The target was a plasmid stabilization protein from Alphaproteobacteria.

Target sequence: MNRIVRSALFKRQLLDITASYRERAGTAIALKFVDQIESSIGFIAATPLACAIYTQLEGKDFRKWGLKDFPVSVFFRLDESGTIILEALYAHRMDIGQRLPKDIE

Starting nanobody, numbered sequentially along the chain: EVKLVESGGGLVQPGGSLRLSCAASGSISDFLFMGWYRQTPGKQRDLVADIASSGSIIYGDSVKGRFTISRDNTKNTVYLQMNSLKPEDTAVYYCYGVDYDPRLYWGQGTQVTVSS

The predicted pose of the binder on its target:
């Protein structure tokens, strides 16, 4: 399995999206969301190249993996050493194409 | 790895009070939210209360007005003050927490029995 690093942006987005689910849908749904994030990170760690390339930014492949039961995707890249960098976590209704380049600057 | 350790359970008469503590081996500021669920034999777990890093609190409907959740970041501990206890509150109470990984942590559970 590859080494995983979580960006500051990913951590902040996880806090914000989880808090939103907790406030709007209750703790049980928020815990289900957290469980699916944890499972998705496990899949990414085991098979990162099976996840589709979403875009290239500055010559780097950014890959995504969508959660099964939530309209949210994990965005990540592999660096030169084979380390997986979890860069962002976006809800699907957001304009990810415009947001991701700005958020990772 | 973070561990959650509950204490404060026991036997109490109806109308009485208990205070549960949940101590974390790491900083509780690393949690998105922490709280308690409870389980009565043969039933699904019920949310009792949780508290988010923002300070936002959710209570289960059956405990509102009787139970108070709080946290002390300097002691890395979350508390549940249970007042006006009823026989229906008899259950195993589990502390839980969600961190930034994310990971969901559960304590071992502490028995609360409300009985004459």
């Amino acid at each position: 399995m590859n080494r995983i690093v979580r960006s500051a942006l990913f951590k902040r987005q996880l806090l914000d999206i989880t808090a939103s689910y907790r406030e709007r849908a209750g703790t049980a749904i928020a815990l289900k969301f957290v469980d699916q994030i944890e499972s998705s990170i496990g899949f990414i760690a085991a098979t990162p190249l099976a996840c589709a390339i979403y875009t290239q930014l500055e010559g780097k492949d950014f890959r995504k993996w969508g959660l099964k039961d939530f309209p949210v995707s994990v965005f990540f890249r592999l660096d030169e050493s084979g380390t997986i960098i979890l860069e962002a976590l976006y809800a699907h209704r957001m304009d990810i194409g415009q947001r991701l380049p700005k958020d990772i600057e | 790895e973070v561990k959650l350790v509950e204490s404060g359970g026991g036997l109490v008469q109806p109308g009485g009070s208990l205070r549960l503590s949940c101590a974390a081996s790491g900083s509780i500021s690393d949690f998105l939210f922490m709280g308690w669920y409870r389980q009565t034999p043969g039933k699904q777990r019920d949310l009792v209360a949780d508290i988010a890093s923002s300070g936002s609190i959710i209570y289960g409907d059956s405990v509102k007005g009787r139970f108070t959740i709080s946290r002390d970041n300097t002691k890395n501990t979350v508390y549940l003050q249970m007042n006006s206890l009823k026989p229906e509150d008899t259950a195993v109470y589990y502390c839980y927490g969600v961190d930034y990984d994310p990971r969901l942590y559960w304590g071992q559970g502490t028995q609360v029995t409300v009985s004459s």

Every structure and binding outcome described here came from computation, not from experiment.

The first step was L104F, in the binder's CDR3, where the leucine rested against target L31. Built into the starting sequence, the swap was predicted to preserve binding. The phenylalanine kept L31 and reached target V34, D35 and E38, while binder S56 lost a hydrogen bond to target E23. That loss may have offset the wider contact. The starting design remained the parent sequence, the best so far and the base for the next swap.

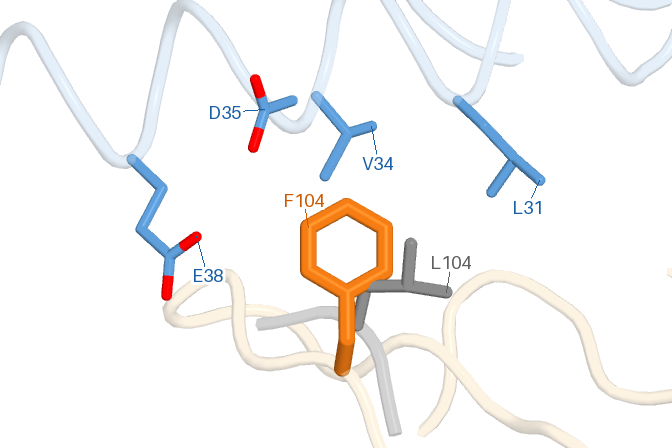
L104F beside target L31, V34, D35 and E38, with the old side chain in gray, the new one in orange and target residues in blue. Throughout, dashed lines are the polar contacts of just the one model drawn; only those that persist from model to model count as bonds in the text.

Next came D101G, at a CDR3 aspartate that made a backbone hydrogen bond with target R6. With D101G, the binder was expected to bind more tightly. Glycine kept the same bond, so the contacts did not explain the gain. Having no side chain, it may have let the loop settle more comfortably, or spared it the cost of partly burying a charge. The swap entered the parent sequence.

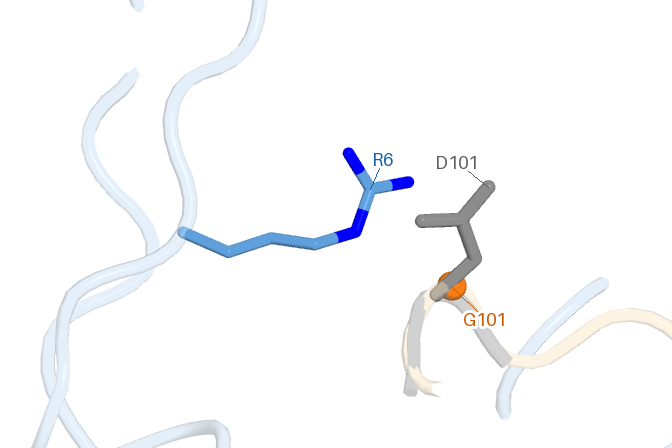
D101G and target R6.

A52W replaced a CDR2 alanine that only grazed target R22. The swap was evaluated for its effect on binding, and the computed call was neutral. The tryptophan spread over target L15, T18, A19 and R22, but binder F33 lost its packing against R22, binder D50 its backbone hydrogen bond with R22, and binder S56 its bond to target E23. The large ring seemed to win contacts at its neighbors' expense, and it was not kept.

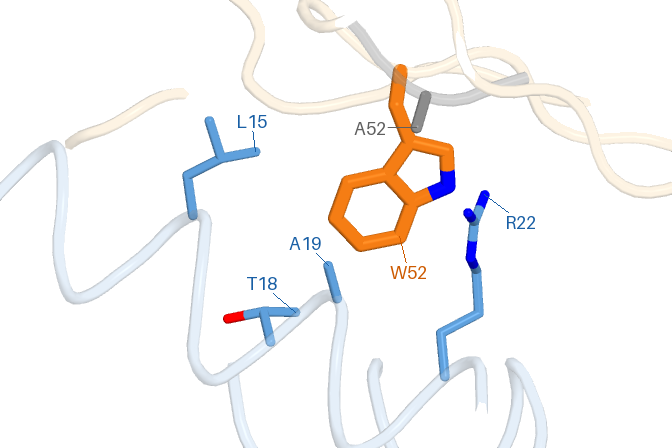
A52W with target L15, T18, A19 and R22.

I58L changed a CDR2 isoleucine that lay against target R22. Introduced into the parent sequence, it left modelled binding about the same. Leucine met the same arginine, suggesting that either branching pattern suited this spot. Despite its charged tip, arginine has a hydrocarbon stem on which such side chains can rest. The parent sequence kept I58.

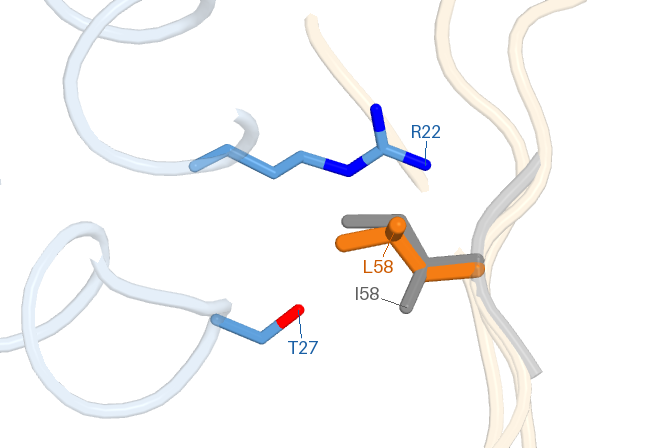
I58L near target R22 and T27.

One step combined D50S, S53N and P102I. In CDR2, D50 formed a salt bridge and a backbone hydrogen bond with target R22, and both touched and hydrogen-bonded to target T27, while S53 brushed target L15. In CDR3, P102 sat on target L14, V34 and I37. With all three swaps, the binder was expected to bind about as tightly.

S50 hydrogen-bonded to R22 and T27 without the salt bridge, and N53 made no lasting contact. I102 covered target L14, L15, T18 and V34, but binder L32 and V98 lost packing, and binder R103 came near the similarly charged target R6. Gains and losses may have cancelled, though the individual effects could not be separated. None of the swaps was carried forward.

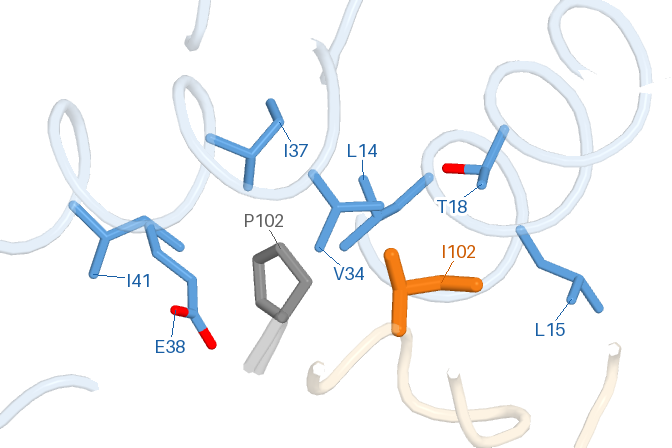
P102I among target L14, L15, T18, V34, I37, E38 and I41.

P102A was then tried alone, removing the proline from target L14, V34 and I37. The predicted effect on binding was neutral. Alanine held only L14, and binder L32, D50 and V98 each gave up a contact, while binder W106 gained one with target L31. The thinner contacts did not explain this tolerance, but a small nonpolar residue was apparently acceptable. Proline stayed in the parent sequence.

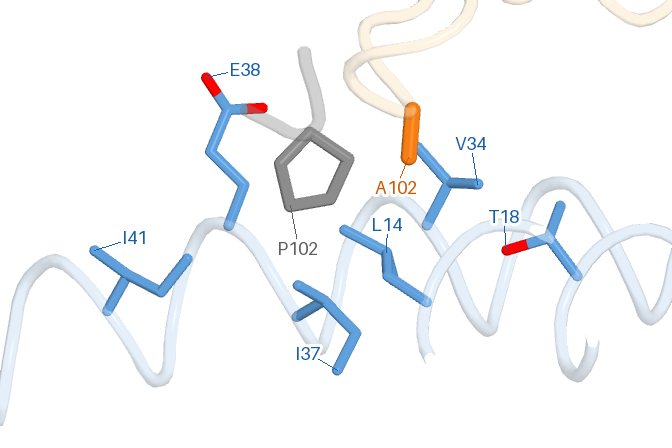
P102A with target L14, T18, V34, I37, E38 and I41.

P102Q put glutamine in place of the same proline, on the hydrophobic patch of target L14, V34 and I37. Engineered into the parent sequence, it loosened predicted binding. Glutamine touched target L14, T18 and V34, and binder L32, F33 and D50 each lost a contact, although L32 picked up target A19. Since alanine had been tolerated with similar losses, the likelier cost was a polar amide placed against nonpolar surface. The swap was dropped.

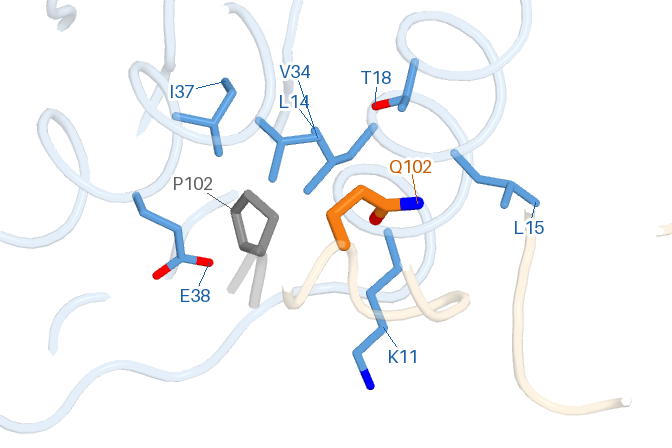
P102Q with target K11, L14, L15, T18, V34, I37 and E38.

V98M lengthened a CDR3 side chain that leaned on target V34. With this swap, the binder was expected to bind less tightly. Methionine found no partner beyond V34, while binder L32 came away from target L14 and T18, and binder D50 lost its backbone bond with target R22. The longer chain probably disturbed a space that valine already filled, and V98 was retained.

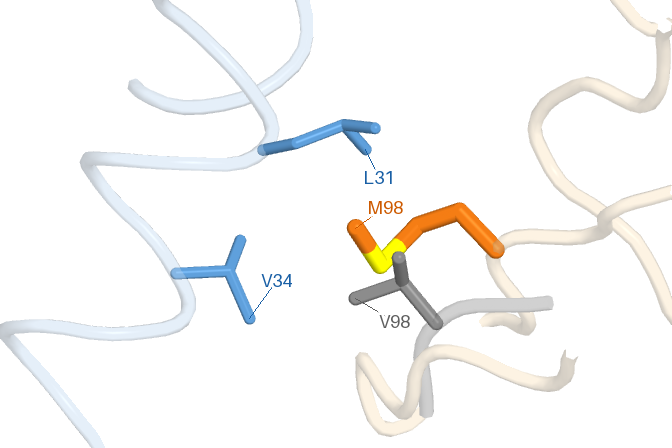
V98M beside target L31 and V34.

In CDR1, L32Y replaced a leucine that in the parent sequence nestled against L14, L15 and T18 on a target helix. The swap was assessed, and the computed call was unfavorable. Tyrosine touched target L15 and A19 but left L14 and T18, and binder F33, D50 and S56 each lost an interaction. A rigid ring seemed unable to follow the helix surface as the leucine had. The parent sequence was unchanged.

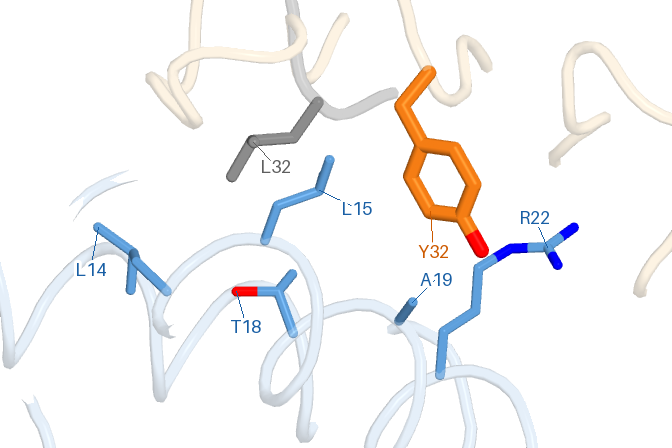
L32Y with target L14, L15, T18, A19 and R22.

I58Y returned to the binder isoleucine resting on target R22. Placed in the parent sequence, the swap was predicted to weaken binding. Tyrosine hardly reached R22, and the contacts of binder L32 with target T18 and binder S56 with target E23 disappeared. Together with the tolerated leucine, this suggested that a compact aliphatic group fitted beside the arginine better than a ring. Tyrosine was set aside.

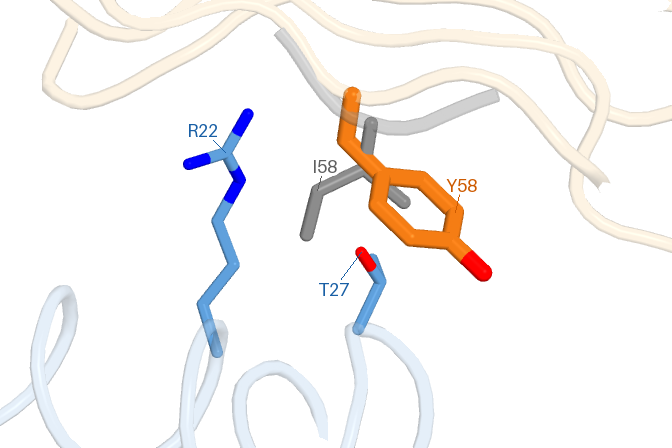
I58Y near target R22 and T27.

L32Y, Y96G and P102L were made together. Binder L32 had touched target L14, L15 and T18, Y96 in CDR3 had covered target T27 and L31, and P102 had met target L14, V34 and I37. With these swaps, the binder was expected to bind far less tightly. It could not be placed reliably on the target, so no new contacts could be read. L32Y had already been unfavorable alone, and removing the Y96 ring plausibly left a gap, but the share of each swap was unknown. All three were discarded.

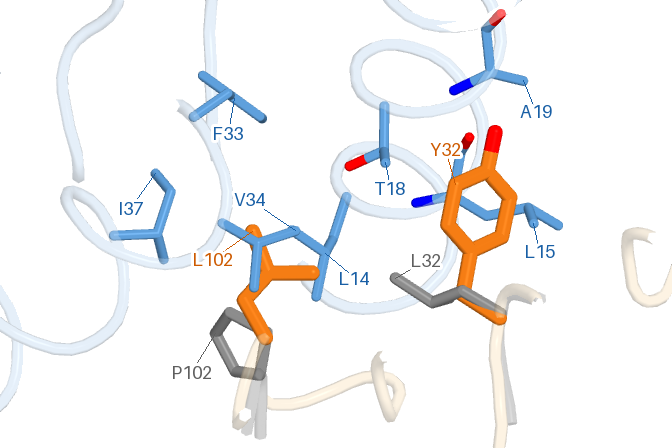
P102L and L32Y, with the variant laid onto the earlier design's pose, beside target L14, L15, T18, A19, F33, V34 and I37.

L32M offered another replacement for the leucine on target L14, L15 and T18. Its effect on binding was evaluated, and the prediction was favorable. Methionine kept all of those partners, although binder S56 lost its hydrogen bond to target E23. With no new partner to account for the gain, a possible reason was that a flexible, unbranched chain fitted the helix more closely than leucine or tyrosine could. M32 joined G101 in the parent sequence.

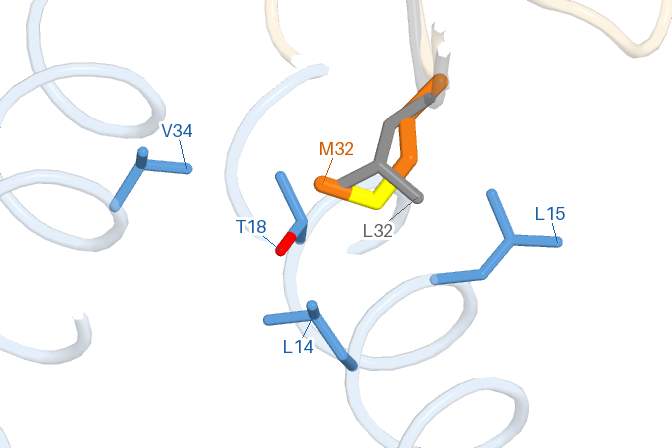
L32M with target L14, L15, T18 and V34.

I58E put a negative charge where the isoleucine lay against target R22. Engineered into the parent sequence, it loosened modelled binding. The glutamate formed no salt bridge with the arginine, and hydrogen-bonded instead to target T27, including its backbone. Contacts shifted across the interface: some appeared, but binder M32 lost target L14, V98 lost target V34, and G101 lost its bond with target R6. The new bonds apparently came at the price of a poorer overall fit, and I58 stayed.

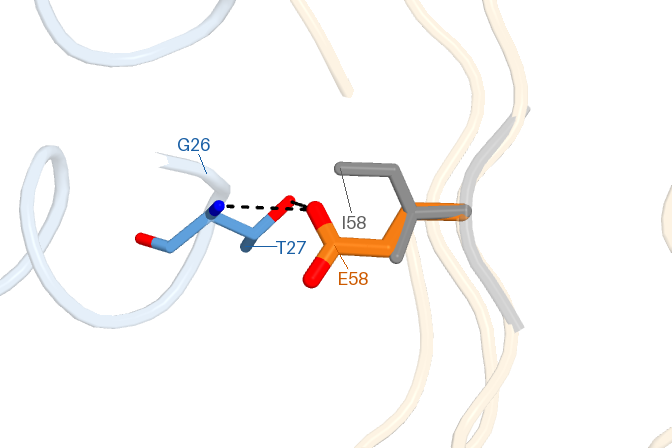
I58E near target G26 and T27, with the old binder laid onto the new pose.

R103F replaced a CDR3 arginine that made only glancing contact with target E38. With R103F, the binder was expected to bind just about as tightly. Phenylalanine settled against E38, and nothing changed elsewhere. A nonpolar ring probably had little to gain beside a charged glutamate. The parent sequence kept its arginine.

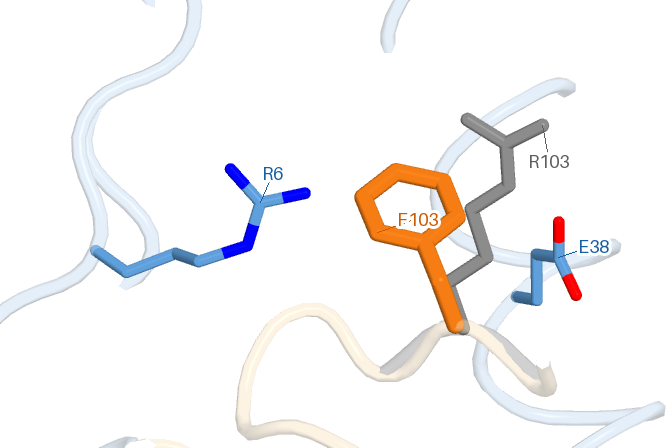
R103F with target R6 and E38.

Another step joined I51V, Y100N and L104I. In the parent sequence, I51 of CDR2 skimmed target R22, while in CDR3 Y100 rested on target K11 and L15, and L104 now only brushed target L31 and E38. The computed call on the combination was favorable.

V51 remained marginal, and N100 made just faint contact with target R6, K11 and L14, whereas I104 packed against target L31 and V34. Better hydrophobic fit at position 104 was one possible reason, but phenylalanine had reached those residues earlier without benefit, and none of these swaps was tested alone. All three passed into the parent sequence.

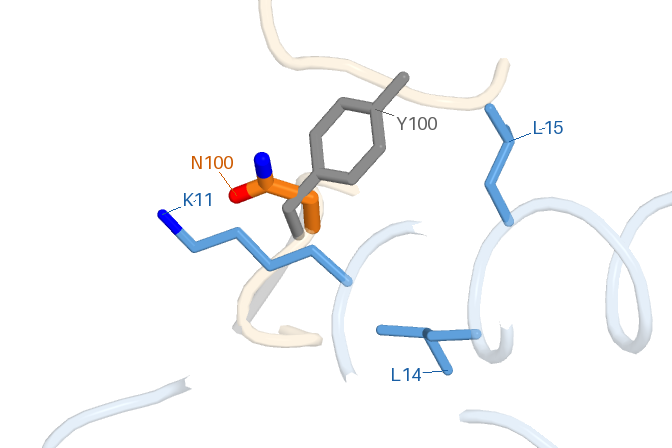
Y100N beside target K11, L14 and L15.

V98W put the largest side chain in place of the valine touching target V34. Built into the parent sequence, it was predicted to loosen binding greatly. Tryptophan reached target T18, A30, L31 and V34, but binder F33 and Y96 both lost their hold on target L31. As with methionine at this position, extra bulk seemed to displace neighbors whose packing mattered more. The swap was rejected.

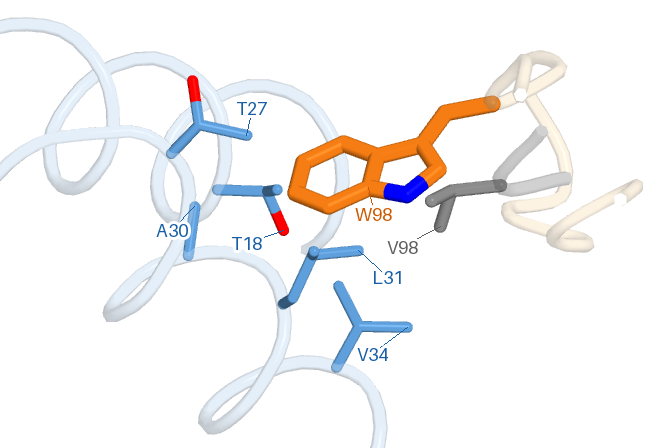
V98W among target T18, T27, A30, L31 and V34.

P102V exchanged the proline on target L14, V34 and I37 for valine. With P102V, the binder was expected to bind less tightly. Valine met target L14, L15, T18 and V34 but not I37. Binder M32 lost target L14, F33 lost target L31, and D50 lost its backbone bond with target R22. This rearrangement may have been the cost, although branching alone could not explain it, since isoleucine had been tolerated alongside other swaps in an earlier parent sequence. Proline was retained.

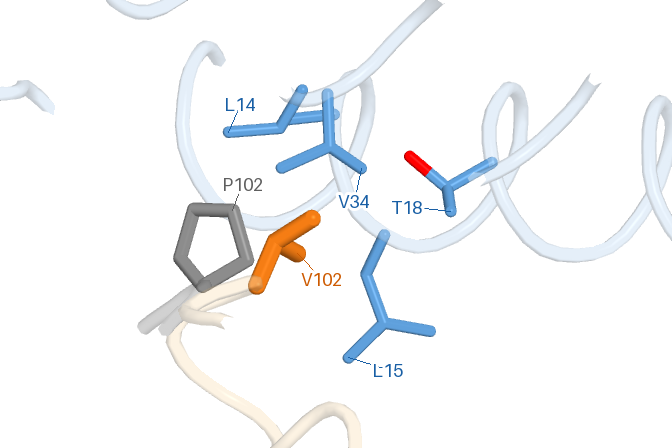
P102V with target L14, L15, T18 and V34, the old binder laid onto the new pose.

The best design overall carried L32M, I51V, Y100N, D101G and L104I. It was predicted to bind far better than the starting nanobody, and its interface was modelled with confidence.

Final sequence: EVKLVESGGGLVQPGGSLRLSCAASGSISDFMFMGWYRQTPGKQRDLVADVASSGSIIYGDSVKGRFTISRDNTKNTVYLQMNSLKPEDTAVYYCYGVDNGPRIYWGQGTQVTVSS

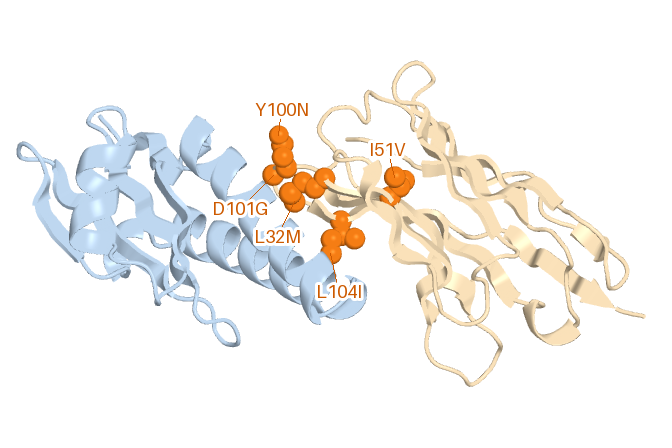
The whole final complex, with the target in pale blue, the binder in pale orange and the side chains that differ from the start as orange spheres.

Taken together, the predictions favored a binder that covered the target's helical surface at L14, L15, T18, L31, V34 and I37 with closely fitting nonpolar side chains. On the binder, that meant a flexible methionine at 32, a small valine at 98 and proline at 102, where alanine was also tolerated. The aromatic F33, Y37 and Y96 gathered around target L31. Glycine was preferred to aspartate at 101, and I104 was favored as part of a set with V51 and N100.

Around target R22 and T27, the preferred design kept polar partners at binder positions 50 and 56 and an aliphatic residue at 58, either isoleucine or leucine. The predictions argued against tyrosine at 32, tyrosine or glutamate at 58, added bulk at 98, and glutamine or valine at 102. Large rings that simply touched more of the target brought no predicted gain, so a swap was best judged by what happened to its neighbors as well as by its own contacts.